Single edits to a nanobody against a zinc-hook domain-containing protein

The target was a zinc-hook domain-containing protein from Candidatus Marsarchaeota group 1, or possibly one domain of it: MVAKVSSEDLKKRIIEIERNIKLLEKRKKQFEENTKKIISSAACPLCLQPLSLEYKHDYLERIARYTQEIDIQLRTLYAQLDDLKLKLHSNV

The starting binder was a nanobody of 125 residues: QVQLVESGGGSVQAGGSLRLSCAASGQTSSIRVMGWFRQAPGKEREGVAALQVLVGVTYYADSVKGRFTVSLDNAKNTVYLQMNSLKPEDTALYYCAAASSFSAFQLDPSSYDYWGQGTQVTVSA

Here is the predicted structure of the unmutated complex.
């Protein structure tokens, strides 16, 4: 059984979730930006190796998996954020 | 079922460095998050660092940011904790932990399903 949580503890939890959301959204944007670079390039921008269609396809498949995982986590975080904000409003 | 075995602990003078290793075995494909925790005598277990296996996002306690780095070797299912600029306050028993599901609080011990036995780190002044 979870003990009653103070308003200060709830506020700290909310801040922690908001930081986690920002980290995940930033990571998702990084994946999106790297995808644009890889799709448009004949060679890897970092290592300058040639990029085959198979490499690009495998890269896009991996990024789709990573982006889906981030989206699942964001849904969880936003649900928990809403729950904590409701609890904070209920604490007198 | 996942087993975790830590290694790399020891004694070092303040300002020194140590690298901890945690080898995972068993059903390692189910692991979503790996983390490092520590417990000093008379204190509660606290989160030090964590890493999400797939997306590579890392989390650090404020007390270790800039000094500690968590990393993963996927081929060996091994997570590392590089500890630089060690302080006497870092003295503790260090635990590796793993979770098979996502949690909002990656540095909370209650978020983790599997634990190692711990490896001692002692930093002398």
């Amino acid at each position: 059984m979870v003990a009653k949580v103070s308003s200060e503890d709830l506020k700290k939890r909310i801040i922690e979730i908001e930081r986690n959301i920002k980290l995940l959204e930033k990571r998702k944007k990084q994946f999106e930006e790297n995808t644009k670079k890889i799709i448009s390039s004949a060679a890897c921008p970092l290592c300058l190796q040639p990029l085959s269609l198979e490499y690009k396809h495998d890269y896009l498949e991996r990024i789709a998996r990573y982006t889906q995982e981030i989206d699942i986590q964001l849904r969880t975080l936003y649900a928990q954020l809403d729950d904590l904000k409701l609890k904070l409003h209920s604490n007198v | 079922q996942v087993q975790l075995v830590e290694s790399g602990g020891g004694s070092v003078q303040a300002g020194g460095s140590l690298r901890l290793s945690c080898a995972a075995s068993g059903q390692t494909s189910s692991i979503r998050v790996m983390g490092w925790f520590r417990q000093a005598p008379g204190k509660e277990r606290e989160g030090v660092a964590a890493l999400q296996v797939l997306v590579g996002v890392t989390y650090y306690a404020d007390s270790v940011k800039g000094r500690f780095t968590v990393s993963l070797d996927n081929a060996k299912n091994t997570v590392y904790l590089q500890m630089n600029s060690l302080k006497p306050e870092d003295t503790a028993l260090y635990y590796c932990a793993a979770a098979s599901s996502f949690s909002a609080f990656q540095l909370d011990p209650s978020s983790y399903d599997y634990w190692g036995q711990g490896t001692q780190v002692t930093v002398s002044a």

The site lay on a helical surface formed by two stretches of the target, Arg13 to Phe31 and Tyr66 to Gln80. The starting nanobody reached both with its CDR2 and CDR3 loops. Residues are numbered sequentially along each chain, without an antibody scheme. Every structure here was predicted, and every outcome came from scoring those modelled interfaces, with nothing measured. Each round made one edit to the template, meaning the best design so far.

Round 1 made Val57Asp, which was far inferior by the score. In the template, this CDR2 valine lay against the target's Leu23 and Arg27. An aspartate might seem a natural partner for arginine, but the variant could not be placed reliably on the target. Leucine and the long carbon stem of arginine offer a greasy surface, which probably suited valine better than a charged group.

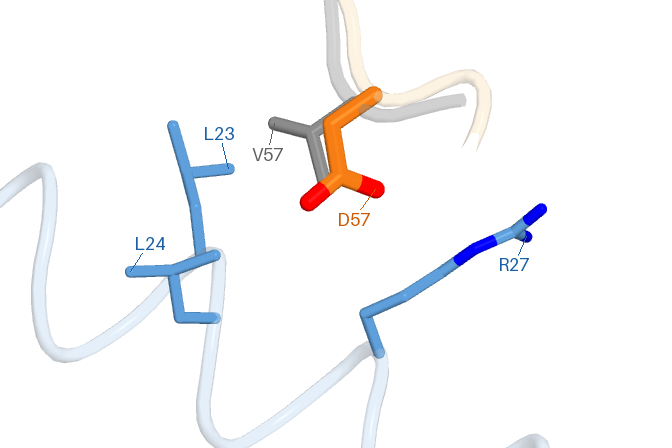
Val57Asp, overlaid on the earlier pose, with the old side chain in gray, the new one in orange and the target's Leu23, Leu24 and Arg27 in blue. Throughout, dashed lines are the polar contacts of just the one model drawn; the description keeps to bonds found in a majority of the models.

In round 2, Tyr59His was predicted to diminish binding sharply. The CDR2 tyrosine had hydrogen-bonded to the target's Asn20 while resting against both Asn20 and Leu23. With histidine, no dependable binding arrangement emerged. Histidine can also form hydrogen bonds, but its shorter, more polar side chain may have been unable to do both jobs.

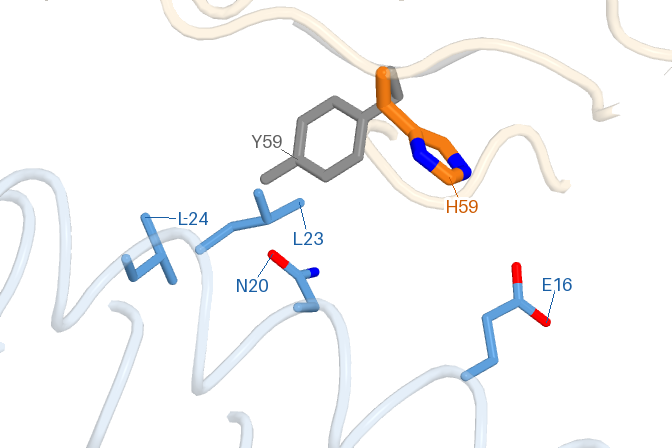
Tyr59His, overlaid on the earlier pose, near target residues Glu16, Asn20, Leu23 and Leu24.

Gln52Ala, in round 3, was computed to be strongly unfavorable. This CDR2 glutamine had formed a hydrogen bond with the target's Gln73. Alanine has neither the reach nor the polar group for that bond, which may explain why the nanobody's position became uncertain.

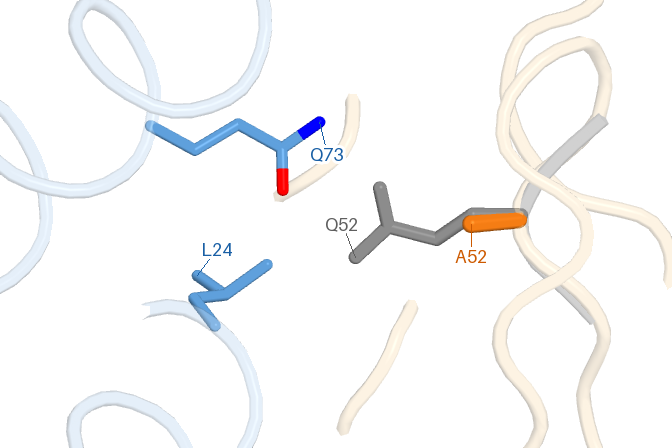
Gln52Ala, overlaid on the earlier pose, with the target's Leu24 and Gln73.

Round 4 tried Phe105Ala, and the score put it far below the template. The CDR3 phenylalanine had covered the target's Arg13, Glu16 and Ile17, a patch where an isoleucine sits among the carbon stems of charged residues. Cutting the ring back to a methyl group presumably left that patch uncovered, and the variant yielded no convincing complex.

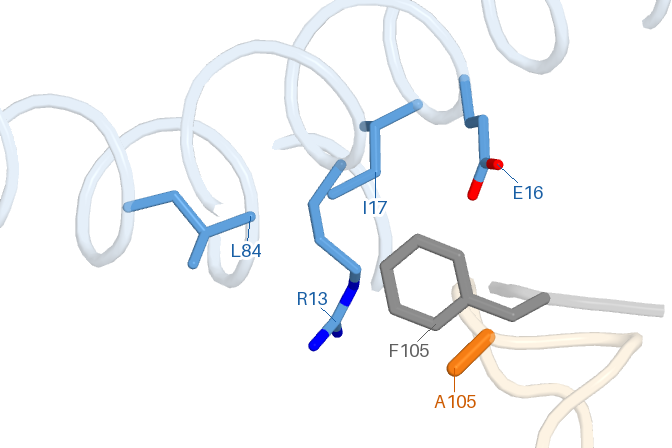
Phe105Ala beside target residues Arg13, Glu16, Ile17 and Leu84.

Arg32Asn followed in round 5, with a large predicted loss of binding. This CDR1 arginine had no persistent contact with the target in the starting design, yet the shorter, neutral asparagine left the docking unresolved. The template's contacts did not explain the result.

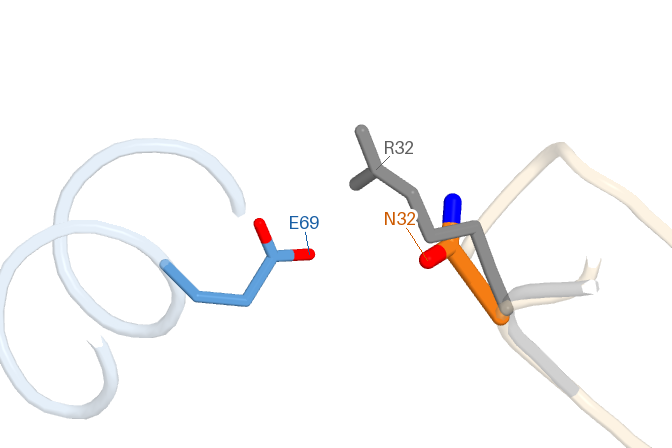
Arg32Asn, overlaid on the earlier pose, with the target's Glu69.

In round 6, Phe102Gln proved greatly inferior by the score. From CDR3, the phenylalanine had pressed against the target's Gln73, Thr76 and Leu77. The glutamine variant had no trustworthy placement. A flexible, polar side chain was probably a poor substitute for a broad hydrophobic ring on this stretch of helix.

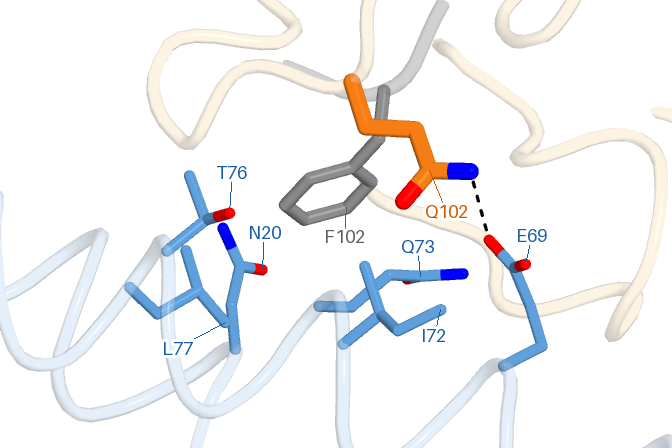
Phe102Gln among target residues including Ile72, Gln73, Thr76 and Leu77.

Round 7 made Val57Thr, which was computed to be unfavorable, though less severely than aspartate at that position. Threonine has nearly the shape of valine, with a hydroxyl replacing one methyl group. Even so, the model lost its certainty about where the nanobody sat, suggesting that the contact with the target's Leu23 and Arg27 depended on nonpolar character as well as shape.

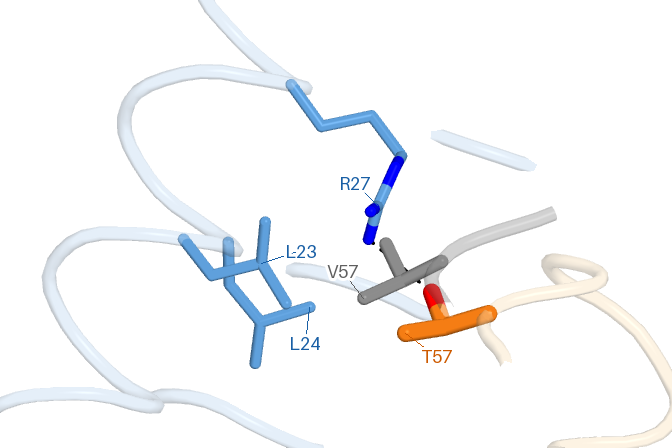
Val57Thr facing the target's Leu23, Leu24 and Arg27.

Round 8 made Val33Thr, which was predicted to boost binding greatly. Neither valine nor threonine at this CDR1 position touched the target consistently, and elsewhere the nanobody's Gln106 lost its hydrogen bond to the target's Asn20. The contacts therefore did not account for the gain. The new hydroxyl may have influenced how the loops were held, but that is conjecture. The edit was kept, and this design became the template.

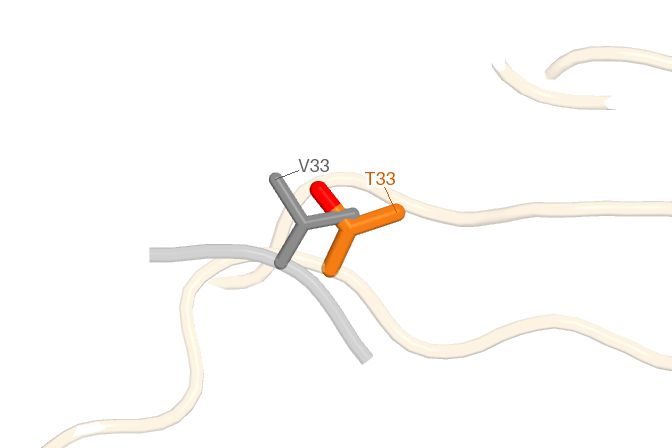
Val33Thr, with no target residue near enough to be drawn.

Asp108Tyr, in round 9, was far inferior to the new template by the score. The CDR3 aspartate had formed a salt bridge with the target's Arg13. Tyrosine removed the negative charge and added a bulky ring, and the prediction no longer settled on a binding position. Either the lost charge or the added bulk could have been responsible.

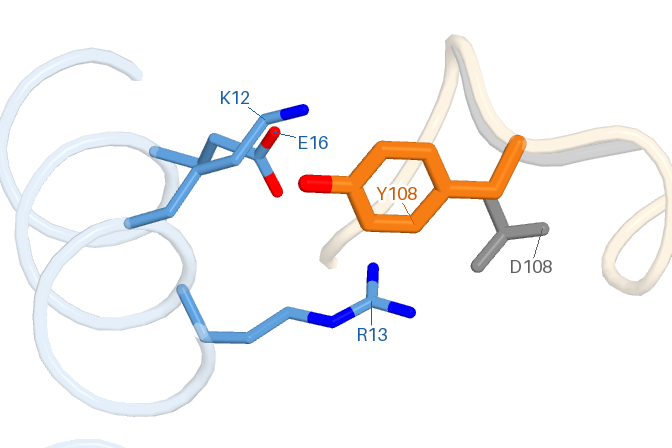
Asp108Tyr, overlaid on the earlier pose, near the target's Lys12, Arg13 and Glu16.

Round 10 repeated Phe102Gln, now alongside Thr33, and it was again computed to be highly unfavorable. The ring had still been lying on the target's Gln73, Thr76 and Leu77, and glutamine again gave no reliable complex. Whatever Thr33 contributed, it did not appear to make that packing dispensable.

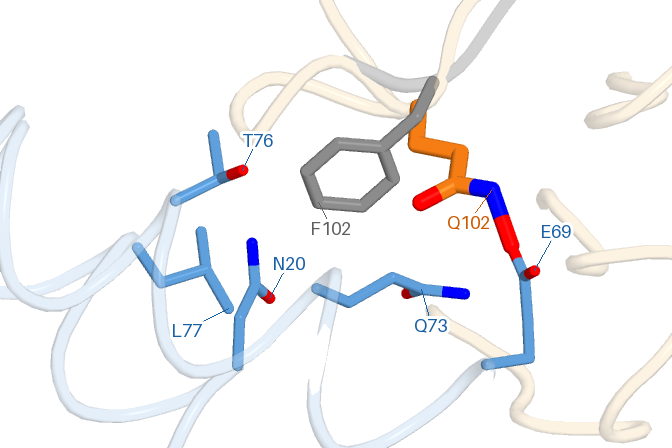
Phe102Gln with target residues Asn20, Glu69, Gln73, Thr76 and Leu77.

In round 11, Ser100Thr was superior by the score. This CDR3 position had no lasting contact with the target before or after the edit, so no direct interaction explained the improvement. Threonine adds a methyl group and restricts the backbone more than serine does, which might have steadied the loop carrying Phe102 and Phe105. The template now held both Thr33 and Thr100.

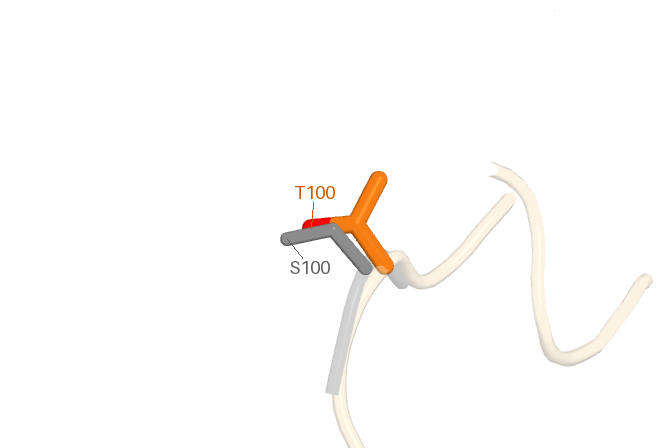
Ser100Thr, with no target residue close enough to appear.

Val57Ala, the edit of round 12, was predicted to diminish binding substantially. In this template the valine leaned on the target's Arg27, with Leu23 no longer a steady partner. The alanine variant could not be docked with confidence. Alanine is nonpolar but was probably too short to reach the arginine, so size seemed to matter here along with polarity.

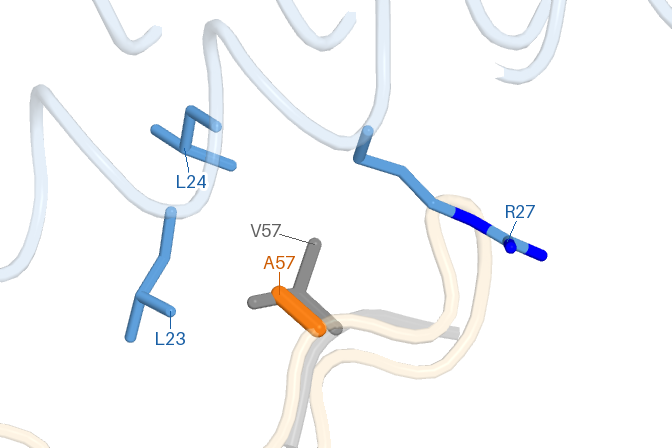
Val57Ala opposite the target's Leu23, Leu24 and Arg27.

Round 13 introduced Arg32Leu, a strongly unfavorable edit in the computation. By this stage the nanobody's Arg32 formed a salt bridge with the target's Glu69, a contact it had not held steadily at the start. Leucine cannot pair with a carboxylate, and the lost bridge was a plausible reason why the variant had no well-defined position on the target.

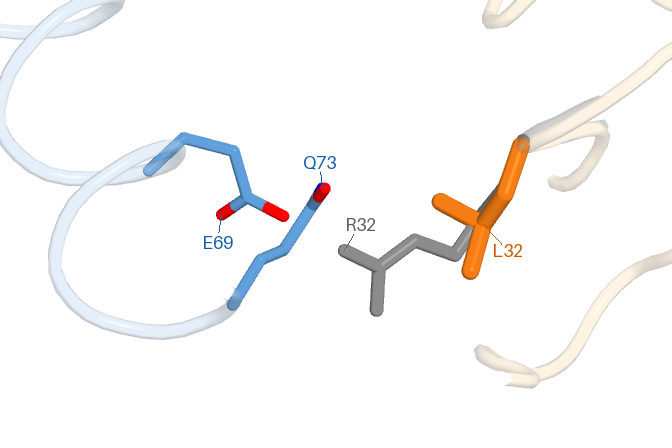
Arg32Leu, overlaid on the earlier pose, with target residues Glu69 and Gln73.

In round 14, Phe105Tyr was inferior by the score. The tyrosine covered the same target residues as the phenylalanine, Arg13, Glu16 and Ile17, so no lost contact explained the decline. Its hydroxyl may have been awkward to accommodate or costly to take out of water. Taken with the larger loss for alanine, this suggested a preference for a large ring without a polar tip.

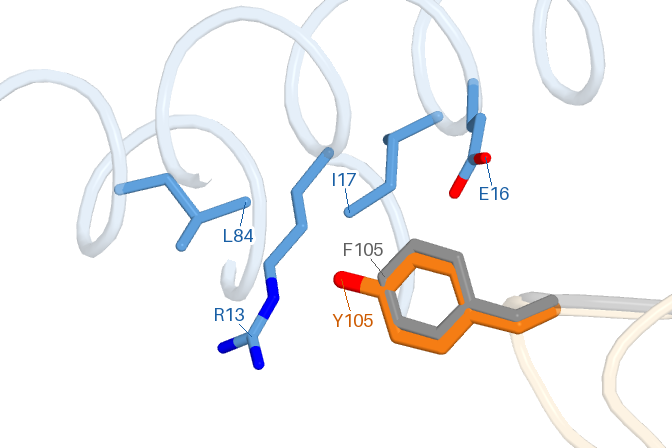
Phe105Tyr beside the target's Arg13, Glu16, Ile17 and Leu84.

With Tyr59Pro in round 15, predicted binding fell steeply. Proline could supply neither the tyrosine's hydrogen bond to the target's Asn20 nor its broad contact with Asn20 and Leu23, and it may also have distorted the backbone. As with histidine, the binding geometry became uncertain, consistent with a need for tyrosine's combination of ring and hydroxyl.

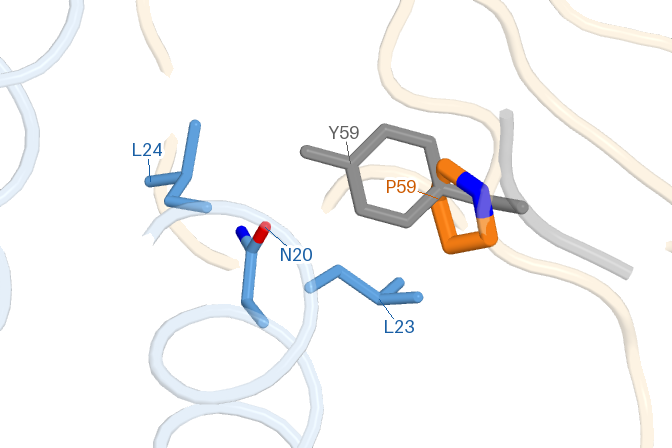
Tyr59Pro near target residues Asn20, Leu23 and Leu24.

Round 16 tested Phe102Leu, which was computed to be very unfavorable. Leucine kept a hydrophobic side chain where the ring had met the target's Gln73, Thr76 and Leu77, yet no credible complex resulted. Since both a polar and a nonpolar replacement fared badly, the size and flat face of phenylalanine probably mattered.

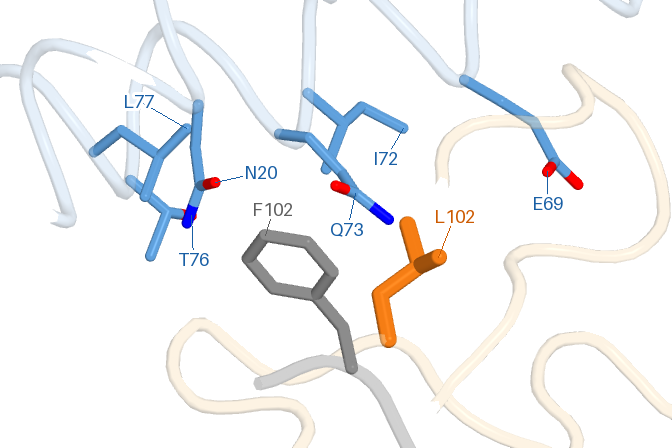
Phe102Leu among target residues including Ile72, Gln73, Thr76 and Leu77.

Val57Leu, in round 17, was much inferior by the score. Where valine had touched the target's Arg27, leucine lay against Leu23 and Leu24. Neighboring contacts suffered too: the nanobody's Val55 came away from the target's Tyr66, and its Tyr59 lost both the hydrogen bond to Asn20 and the contact with Leu23. The longer side chain appeared to find room at the expense of the rest of CDR2. Of the residues tried here, only valine seemed to combine a suitable size with a nonpolar surface.

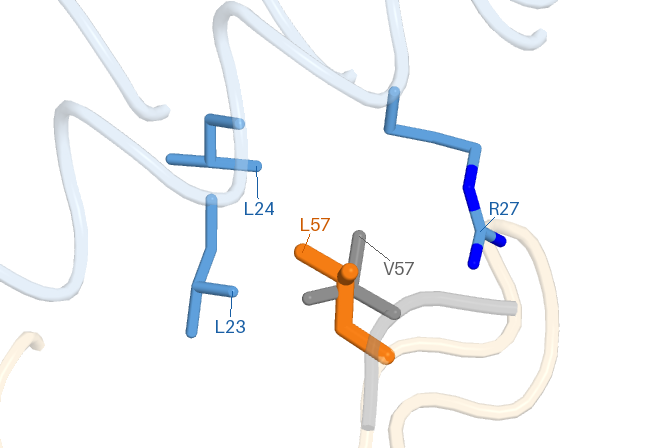
Val57Leu with the target's Leu23, Leu24 and Arg27.

In round 18, Gln52His was predicted to diminish binding greatly. The template's glutamine still hydrogen-bonded to the target's Gln73, whereas the histidine variant could not be positioned with any assurance. Unlike alanine, histidine has polar atoms, but its rigid ring may not have presented them where the flexible amide did.

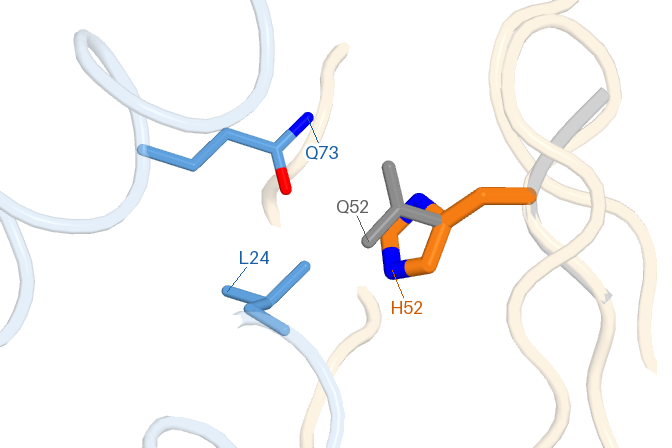
Gln52His, overlaid on the earlier pose, near target residues Leu24 and Gln73.

Round 19 made Arg32Met, and the computed effect was heavily unfavorable. Methionine retains much of arginine's length and flexibility but lacks the charge that paired with the target's Glu69, and the variant's placement was unreliable. All the replacements tried here were neutral, pointing to a role for the positive charge, although asparagine had fared badly even before the salt bridge was a steady feature.

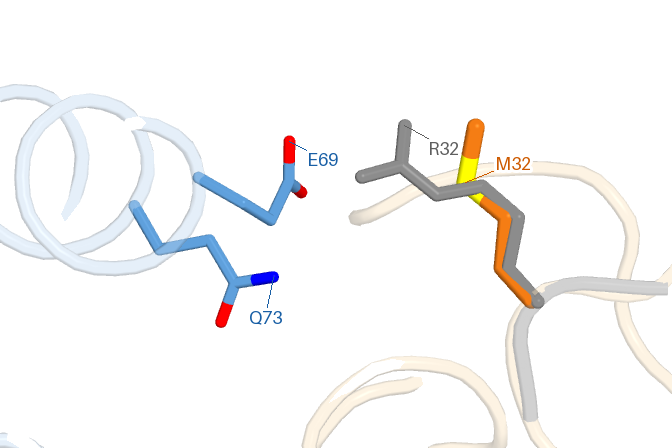
Arg32Met, overlaid on the earlier pose, with the target's Glu69 and Gln73.

The best design overall was the template from round 11, carrying Val33Thr + Ser100Thr: QVQLVESGGGSVQAGGSLRLSCAASGQTSSIRTMGWFRQAPGKEREGVAALQVLVGVTYYADSVKGRFTVSLDNAKNTVYLQMNSLKPEDTALYYCAAATSFSAFQLDPSSYDYWGQGTQVTVSA

It was far superior to the starting nanobody by the score, and its interface was predicted with moderate confidence.

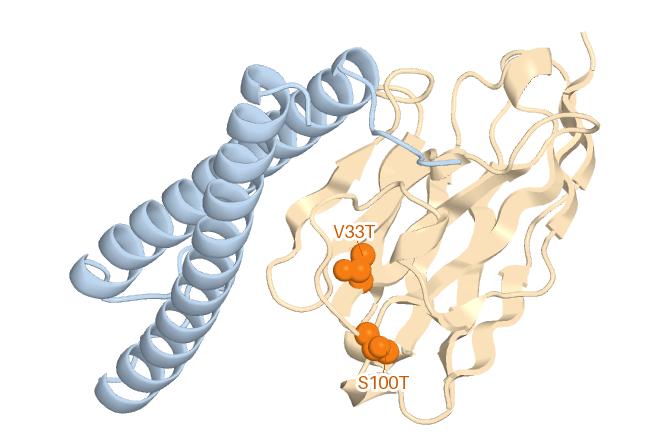
The whole final complex, with the target in pale blue, the nanobody in pale orange and the side chains from Val33Thr + Ser100Thr as orange spheres.

The predictions favored a binder that laid closely fitted nonpolar side chains along the target's helices. In CDR3, that meant Phe102 against the target's Gln73, Thr76 and Leu77, and Phe105 against Arg13, Glu16 and Ile17. In CDR2, it meant a compact Val57 against the target's Arg27. Polar partners completed the fit: the binder's Tyr59 for the target's Asn20, Gln52 for Gln73, and a positively charged Arg32 for Glu69. Aspartate was also preferred to tyrosine at binder position 108, although its salt bridge was not a steady part of the final interface.

Other contacts in the final model went untested. The binder's Leu54 and Val55 rested on the target around Tyr66 and Glu69, its Val55 and Ala104 made backbone hydrogen bonds to the target's Arg27 and Asn20 respectively, and its framework Asp62 paired with the target's Arg19.

The predictions disfavored shrinking the aromatic side chains or making them more polar, changing the size or polarity of Val57, replacing the amide of Gln52, and neutralizing Arg32. They favored leaving those contact residues intact and placing threonine at positions 33 and 100, within the binding loops but out of steady contact with the target.